The binder covers a largely helical surface of LYR motif-containing protein 4 homolog, where aromatic and aliphatic side chains lie among polar and charged ones. All structures and binding effects described here are computed rather than measured.

Target sequence: MSTRRQAITLYRNLLRESEKLPSYNFRMYAARKIRDTFRANRSTRDFAEIDRQMAEGQQNLELIRRQVIIGHLYSADKLVIENKKTLKPSDD

Starting 94-residue minibinder: SEDDAKKIFKPAEKRYAKQLKKMQKYLKSKPESEISLAEMFFAESLEILLKLIARFLKKPKNGGKPSKKELEKIAALMKEVMDFDFKEFLKKIQ

The two are predicted to dock like this:
């Protein structure tokens, strides 16, 4: 019961964080991978394997969070705005 | 200097573009079920690094000198990609 609830909570967190990924292609691949992995893992009955799958899911959550930060290195233009003279952000 | 950075980043852009092509070919050769999030994210990190380098190379010489922070972002991600032990990453998530 609590392990199944934890798995559902982890799954929802994985999807929620993956939607923050800035690249459409990688966002779609991550979401598909998360969904497919969750569905494949629902049939697992070995408790040791379930524990390993939960640990892998937590590691993937941290990978996604890190990748969201990396993805925003390009999308975050506030440093570029600070250099507006050099970038010529035009009011055209 | 800015000219010294361009001498480093232009060849690096070509190398990372080749590496991205190899990574994309590698990912295409595998069933999607065998591709890890880490493998997909490494490809994305290469794409982002290429975008950062391309943005840097597009700036004007003297009037468009990139900020120290922009160079630090590029250097940090280059270091992460270069120091990113692709085998070590695979061990952590496989």
């Amino acid at each position: 019961m609590s392990t199944r609830r934890q798995a559902i909570t982890l799954y929802r967190n994985l999807l929620r964080e993956s939607e923050k990924l800035p690249s459409y292609n990688f966002r779609m691949y991550a979401a598909r991978k998360i969904r497919d992995t969750f569905r494949a893992n629902r049939s697992t009955r070995d408790f040791a394997e379930i524990d390993r799958q939960m640990a892998e899911g937590q590691q993937n959550l941290e990978l996604i969070r890190r990748q969201v930060i990396i993805g925003h290195l390009y999308s975050a233009d506030k440093l570029v705005i600070e250099n507006k003279k050099t970038l010529k952000p035009s009011d055209d | 200097s800015e000219d010294d950075a361009k001498k480093i980043f232009k060849p690096a852009e070509k190398r990372y573009a080749k590496q991205l092509k190899k990574m994309q070919k590698y990912l295409k050769s595998k069933p999607e079920s065998e591709i890890s999030l880490a493998e997909m994210f490494f490809a994305e990190s290469l794409e982002i690094l290429l975008k950062l380098i391309a943005r840097f190379l597009k700036k004007p010489k003297n009037g468009g000198k990139p900020s120290k922070k922009e160079l630090e972002k590029i250097a940090a991600l280059m270091k992460e990609v270069m120091d990113f032990d692709f085998k070590e990453f695979l061990k952590k998530i496989q």

The binder's second helix sets Leu37 and Phe41 against a patch around target Ile64, then runs past target Gln67 toward target Tyr74. The preceding loop meets target Arg32 and Lys33, while the third helix reaches target Arg66 and Leu73.

Each trial mutates the template, meaning the best design so far, and is compared with it. Residues belong to the binder unless marked as the target's.

## Trial 1

Leu77Val/Asp83Asn strengthens the modelled interaction and becomes the template. In the third helix, Leu77 touches target Leu73, whereas the shorter valine meets target Ile70, as Glu80 now does too. Asn83 grazes target Arg66, where aspartate has no lasting contact. Better packing around target Ile70 may outweigh losses elsewhere, including Phe41's backbone hydrogen bond to target Gln67, but neither mutation is tested alone.

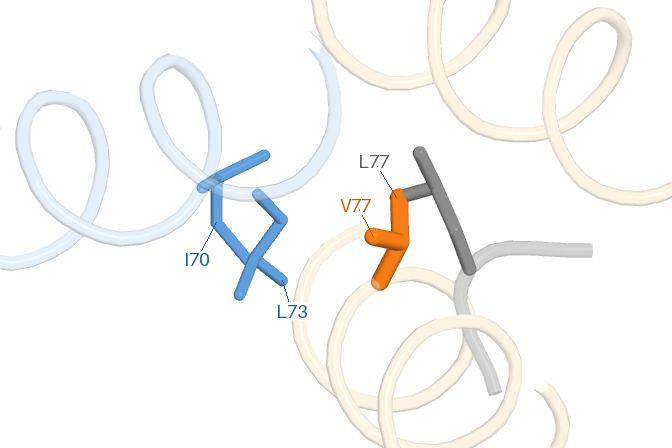
Leu77Val beside target Ile70 and Leu73, with the old side chain gray, the new one orange and target residues blue. Each close-up shows one of several predicted models, with close polar atoms joined by dashes; the discussion ignores those that don't recur across predictions.

## Trial 2

Met40Ala/Ser45Asn/Glu70Gln ranks higher and is carried forward as the new template. Ala40 keeps methionine's contacts with target Phe26 and Tyr29, and Asn45, like serine, hydrogen-bonds to target Gln67. Gln70 removes a negative charge near target Asp77, while Ile48 moves from target Ile70 to Tyr74. Reduced repulsion is a plausible benefit, though any of the mutations could contribute.

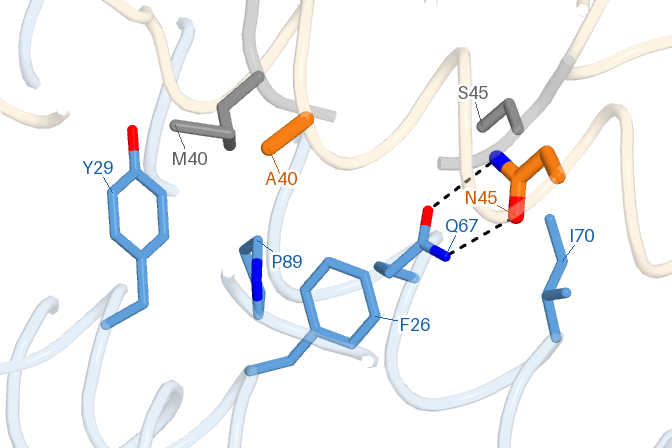
Met40Ala/Ser45Asn with target Phe26, Tyr29, Gln67 and Ile70.

## Trial 3

With Leu27Tyr/Asn45Glu/Glu80Tyr, predicted binding is much weaker. Position 45 trades its hydrogen bond to target Gln67 for a salt bridge to target Arg66 and contact with target Ile70. Tyr80 still touches both but cannot form glutamate's salt bridge. Glu44 also loses its bond to target Gln67, and position 27 stays off the interface. The new ion pair apparently cannot replace the original polar arrangement.

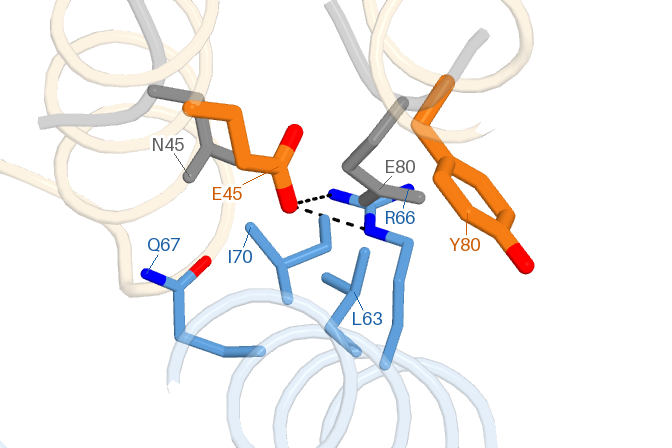
Asn45Glu/Glu80Tyr near target Arg66, Gln67 and Ile70.

## Trial 4

Ala40Ser/Glu44Arg is predicted to be neutral, so the template stays. Ser40 gains a hydrogen bond to target Tyr29 but leaves target Phe26. Arg44 still lies against that phenylalanine, without glutamate's bond to target Gln67, and the loop's backbone bonds rearrange. Gains and losses may cancel.

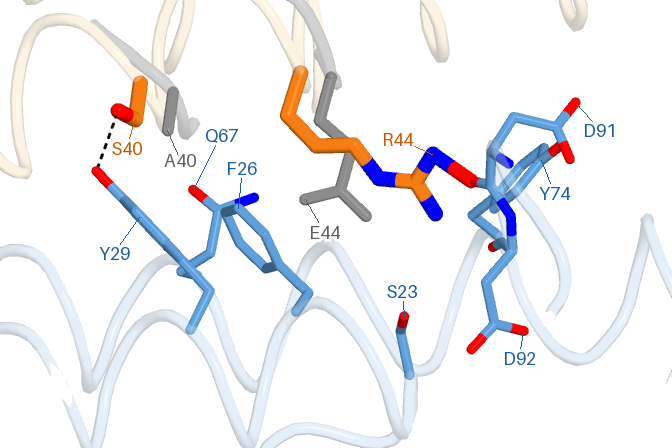
Ala40Ser/Glu44Arg with target Phe26, Tyr29 and Gln67.

## Trial 5

Lys30Gln/Glu32Arg/Ser36Thr ranks about the same and is not kept. In this loop, position 30 makes no lasting contact and position 36 only brushes the target, before and after. Glu32's salt bridge to target Arg32 gives way to neighboring positive charges, suggesting that this bridge contributes little.

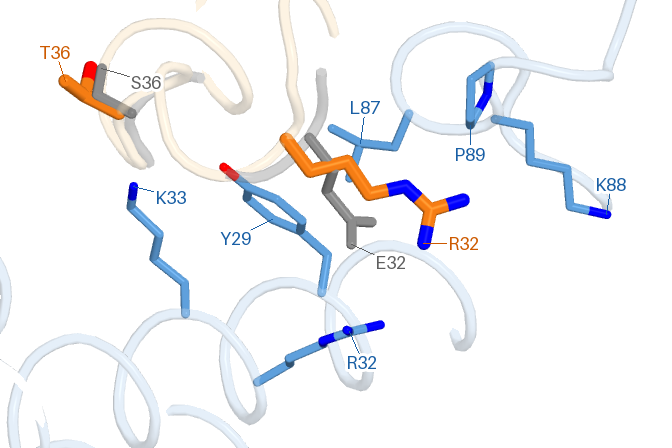
Glu32Arg/Ser36Thr near target Tyr29, Arg32 and Lys33.

## Trial 6

Leu37Phe/Val77Phe is strongly disfavored by the calculation. Phe37 keeps leucine's partners and adds target Ile34, while position 77 moves from target Ile70 to Tyr74. The binder shifts, bringing Val81 to target Ile70 and costing Glu80 both that contact and its salt bridge. The rings may be too bulky for the original fit.

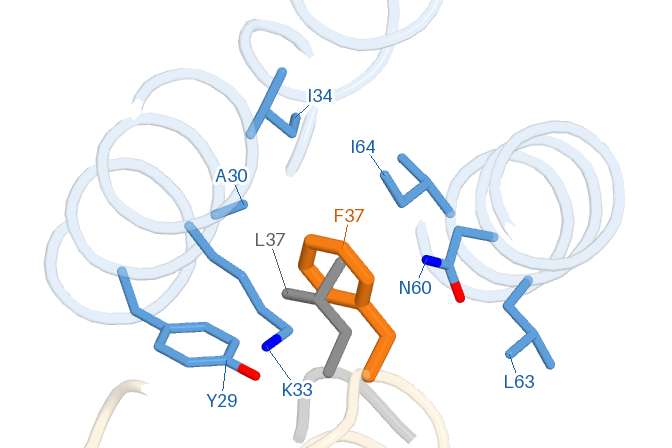
Leu37Phe among target Tyr29, Ala30, Lys33, Ile34, Asn60 and Ile64.

## Trial 7

Glu34Gln/Ile35Val/Asn45Pro ranks far lower. In the template, Glu34 skims target Lys33, Ile35 makes backbone hydrogen bonds with target Tyr29 and Lys33, and Asn45 bonds to target Gln67. The variant cannot be placed reliably, so its contacts are unknown. Proline is a reasonable suspect, since it lacks both asparagine's side-chain amide and the backbone NH that supports a helix.

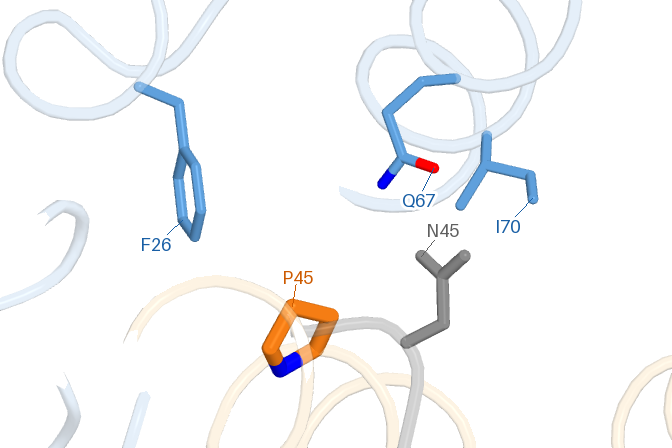
Asn45Pro, superimposed on the template's pose, near target Phe26, Gln67 and Ile70.

## Trial 8

Leu37Phe/Phe84Met weakens the modelled interaction. Phe37 again adds target Ile34 and the binder again moves, while neither side chain at loop position 84 engages the target. This supports crowding at position 37: touching more of the target need not mean fitting better.

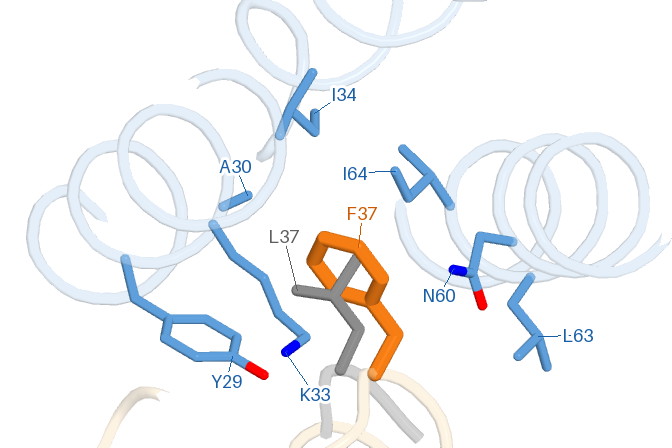
Leu37Phe with target Ala30, Lys33, Ile34 and Ile64.

## Trial 9

Phe56Tyr/Val77Phe is predicted to be highly deleterious. Position 56 remains out of contact. As in trial 6, Phe77 exchanges target Ile70 for Tyr74, the binder shifts, and Glu80 loses its salt bridge. Ile48 also loses target Tyr74. The recurring pattern suggests that a large ring at 77 displaces the third helix.

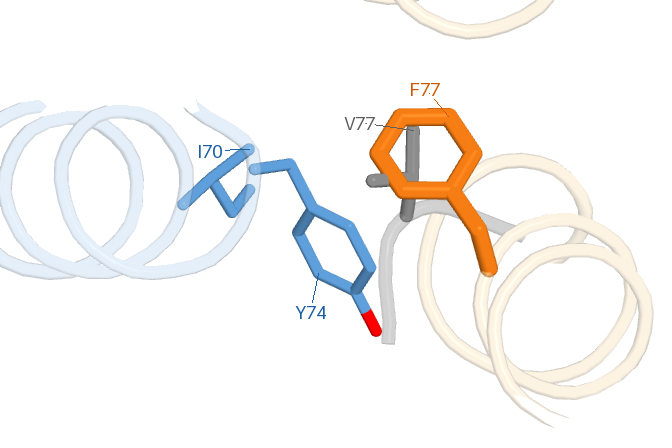
Val77Phe beside target Ile70 and Tyr74.

## Trial 10

Asn45Val/Glu47His/Lys73Leu makes predicted binding much weaker. Valine's side chain cannot hydrogen-bond and only grazes target Gln67. Leu73 replaces lysine's salt bridge to target Asp77 with packing against target Leu73 and Asp77, while position 47 stays unengaged. The binder moves and Glu44 loses its hydrogen bond too, so lost polar pairing is a likely cause.

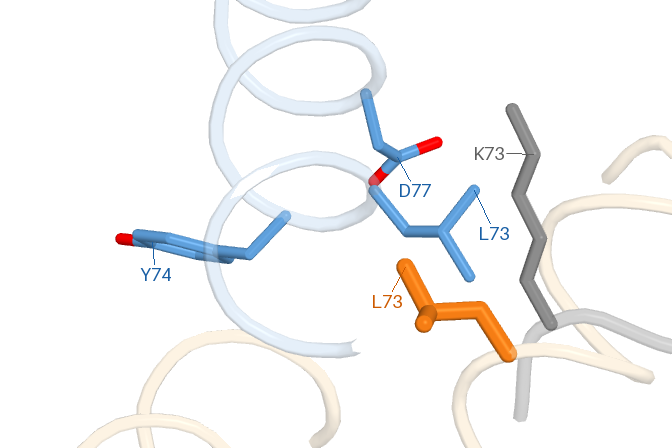
Lys73Leu with target Leu73, Tyr74 and Asp77.

## Trial 11

The calculation strongly disfavors Leu27Val/Glu47Ser. These positions, in the first and second helices, have no stable target partner before or after, yet the binder shifts and Glu44's bond to target Gln67 disappears. The contacts do not explain so large a drop.

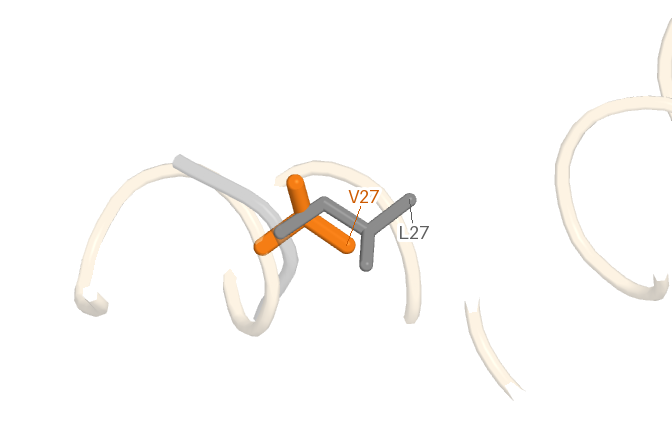
Leu27Val, with the old binder superimposed on the new pose and no target residue near enough to draw.

## Trial 12

Pro31Gly/Glu44Gln/Glu80Tyr ranks far below the template. Gln44 preserves glutamate's contacts, but Tyr80 again keeps its packing without the salt bridge to target Arg66, and Ala40 loses target Tyr29. The missing charge may matter. Position 31 stays off the target, although glycine could also loosen its loop.

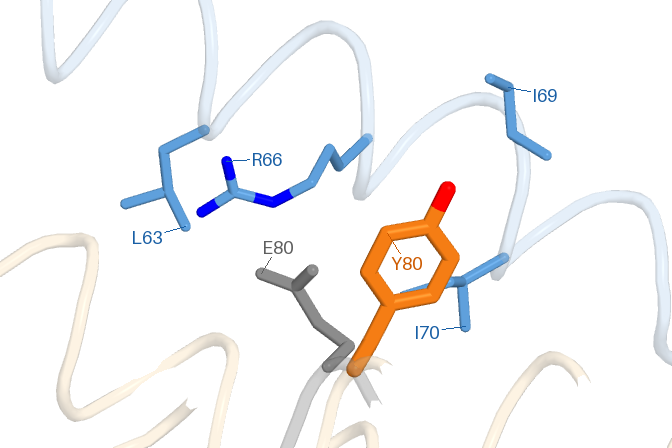
Glu80Tyr near target Leu63, Arg66, Ile69 and Ile70.

## Trial 13

The modelled interaction gets much weaker with Gln24Ile/Asn45Leu. Position 24, in the first helix, makes no lasting contact either way. Leu45 rests against target Ile70 instead of bonding to target Gln67, and Leu37 loses target Ile64. As with valine, a hydrocarbon at 45 seems a poor partner for the target's amide.

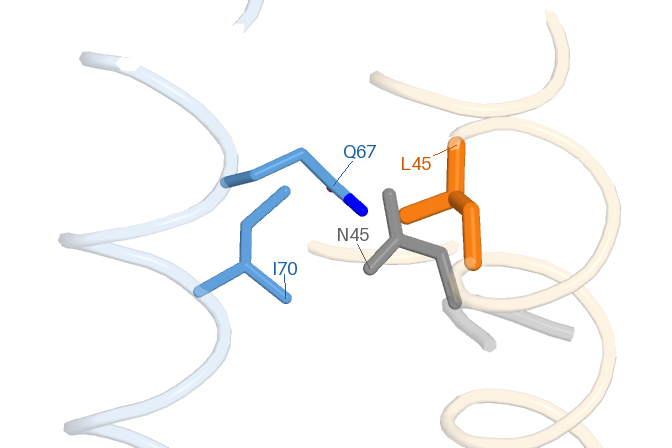
Asn45Leu beside target Gln67 and Ile70.

## Trial 14

For Ser36Pro/Glu44Ala/Glu80Lys, predicted binding is far weaker. Pro36 brushes the target much as serine does, and Ala44 retains target Phe26 but loses the hydrogen bond. Lys80 keeps target Ile70 and loses target Arg66 as the binder shifts. Reversing the charge beside that arginine plausibly contributes.

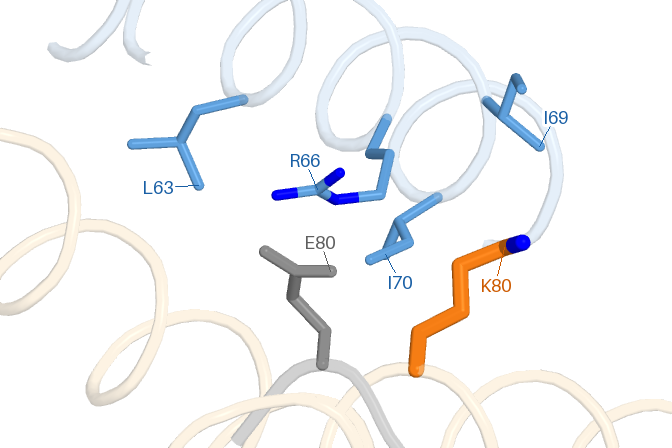
Glu80Lys near target Arg66 and Ile70.

## Trial 15

Glu47Gln/Lys51Arg leaves the ranking essentially unchanged, and the template stands. Position 47 still has no steady partner, and Arg51, like lysine, is positive and only skims target Tyr74. These mild changes in the second helix appear to be tolerated.

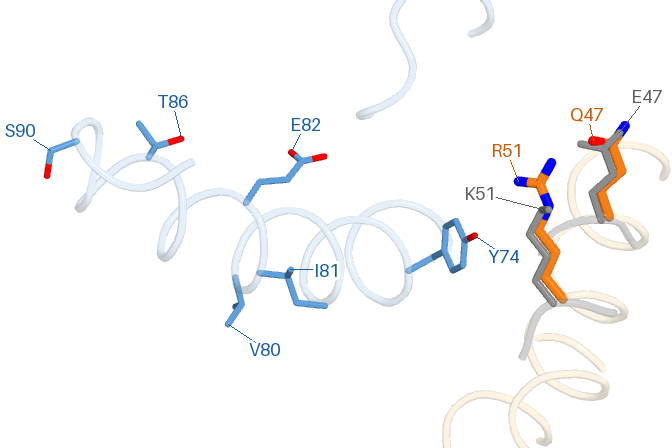
Glu47Gln/Lys51Arg with target Tyr74, Val80, Ile81 and Glu82.

## Trial 16

Ser36Thr/Phe41Tyr/Glu44Met is heavily disfavored by the calculation. Thr36 remains peripheral, and Met44 touches target Gln67 without glutamate's hydrogen bond. Tyr41 keeps target Phe26, Leu63 and Gln67 but loses target Leu21 and Ile64. The binder shifts, and Leu37 also loses target Ile64. Tyrosine's hydroxyl may suit this nonpolar patch poorly, though its effect is not isolated.

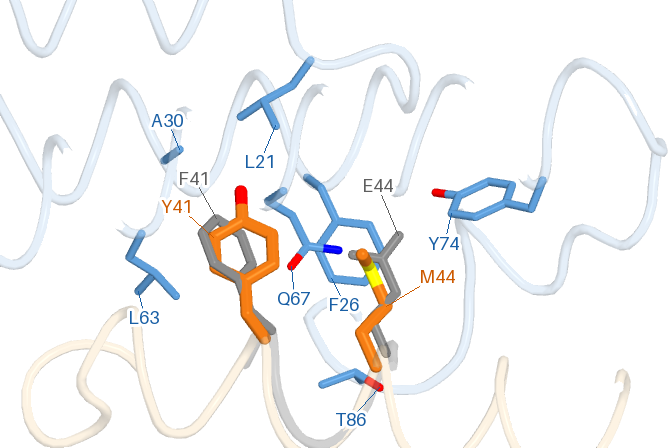
Phe41Tyr/Glu44Met among target Leu21, Phe26, Leu63 and Gln67.

## What the target wants

The best design comes from trial 2. It carries Met40Ala/Ser45Asn/Glu70Gln/Leu77Val/Asp83Asn, ranks far above the start and has a confidently predicted interface.

Final sequence: SEDDAKKIFKPAEKRYAKQLKKMQKYLKSKPESEISLAEAFFAENLEILLKLIARFLKKPKNGGKPSKKQLEKIAAVMKEVMNFDFKEFLKKIQ

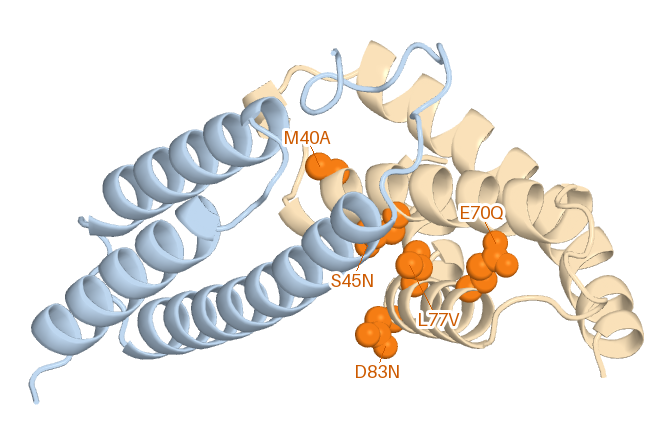
The final complex, with the target pale blue, the binder pale orange and side chains that differ from the start as orange spheres.

Because mutations come in groups, preferences at single positions are inferences. The predictions favor closely fitted nonpolar side chains: leucine at 37 and phenylalanine at 41 around target Ile64, and a compact valine at 77 against target Ile70. A small residue suffices at 40. Ile48's contact with target Tyr74 and the loop's backbone bonds to target Tyr29 and Lys33 extend the interface.

Around this packing, they favor a small, neutral hydrogen-bonding residue at 45 for target Gln67, glutamate at 80 for target Arg66, and lysine at 73 with an uncharged position 70 near target Asp77. Glu44 also bonds to target Gln67, although arginine is tolerated there alongside Ser40.

The predictions argue against aromatic rings at 37 or 77, tyrosine at 41, proline, acidic or hydrophobic residues at 45, and loss of the negative charge at 80.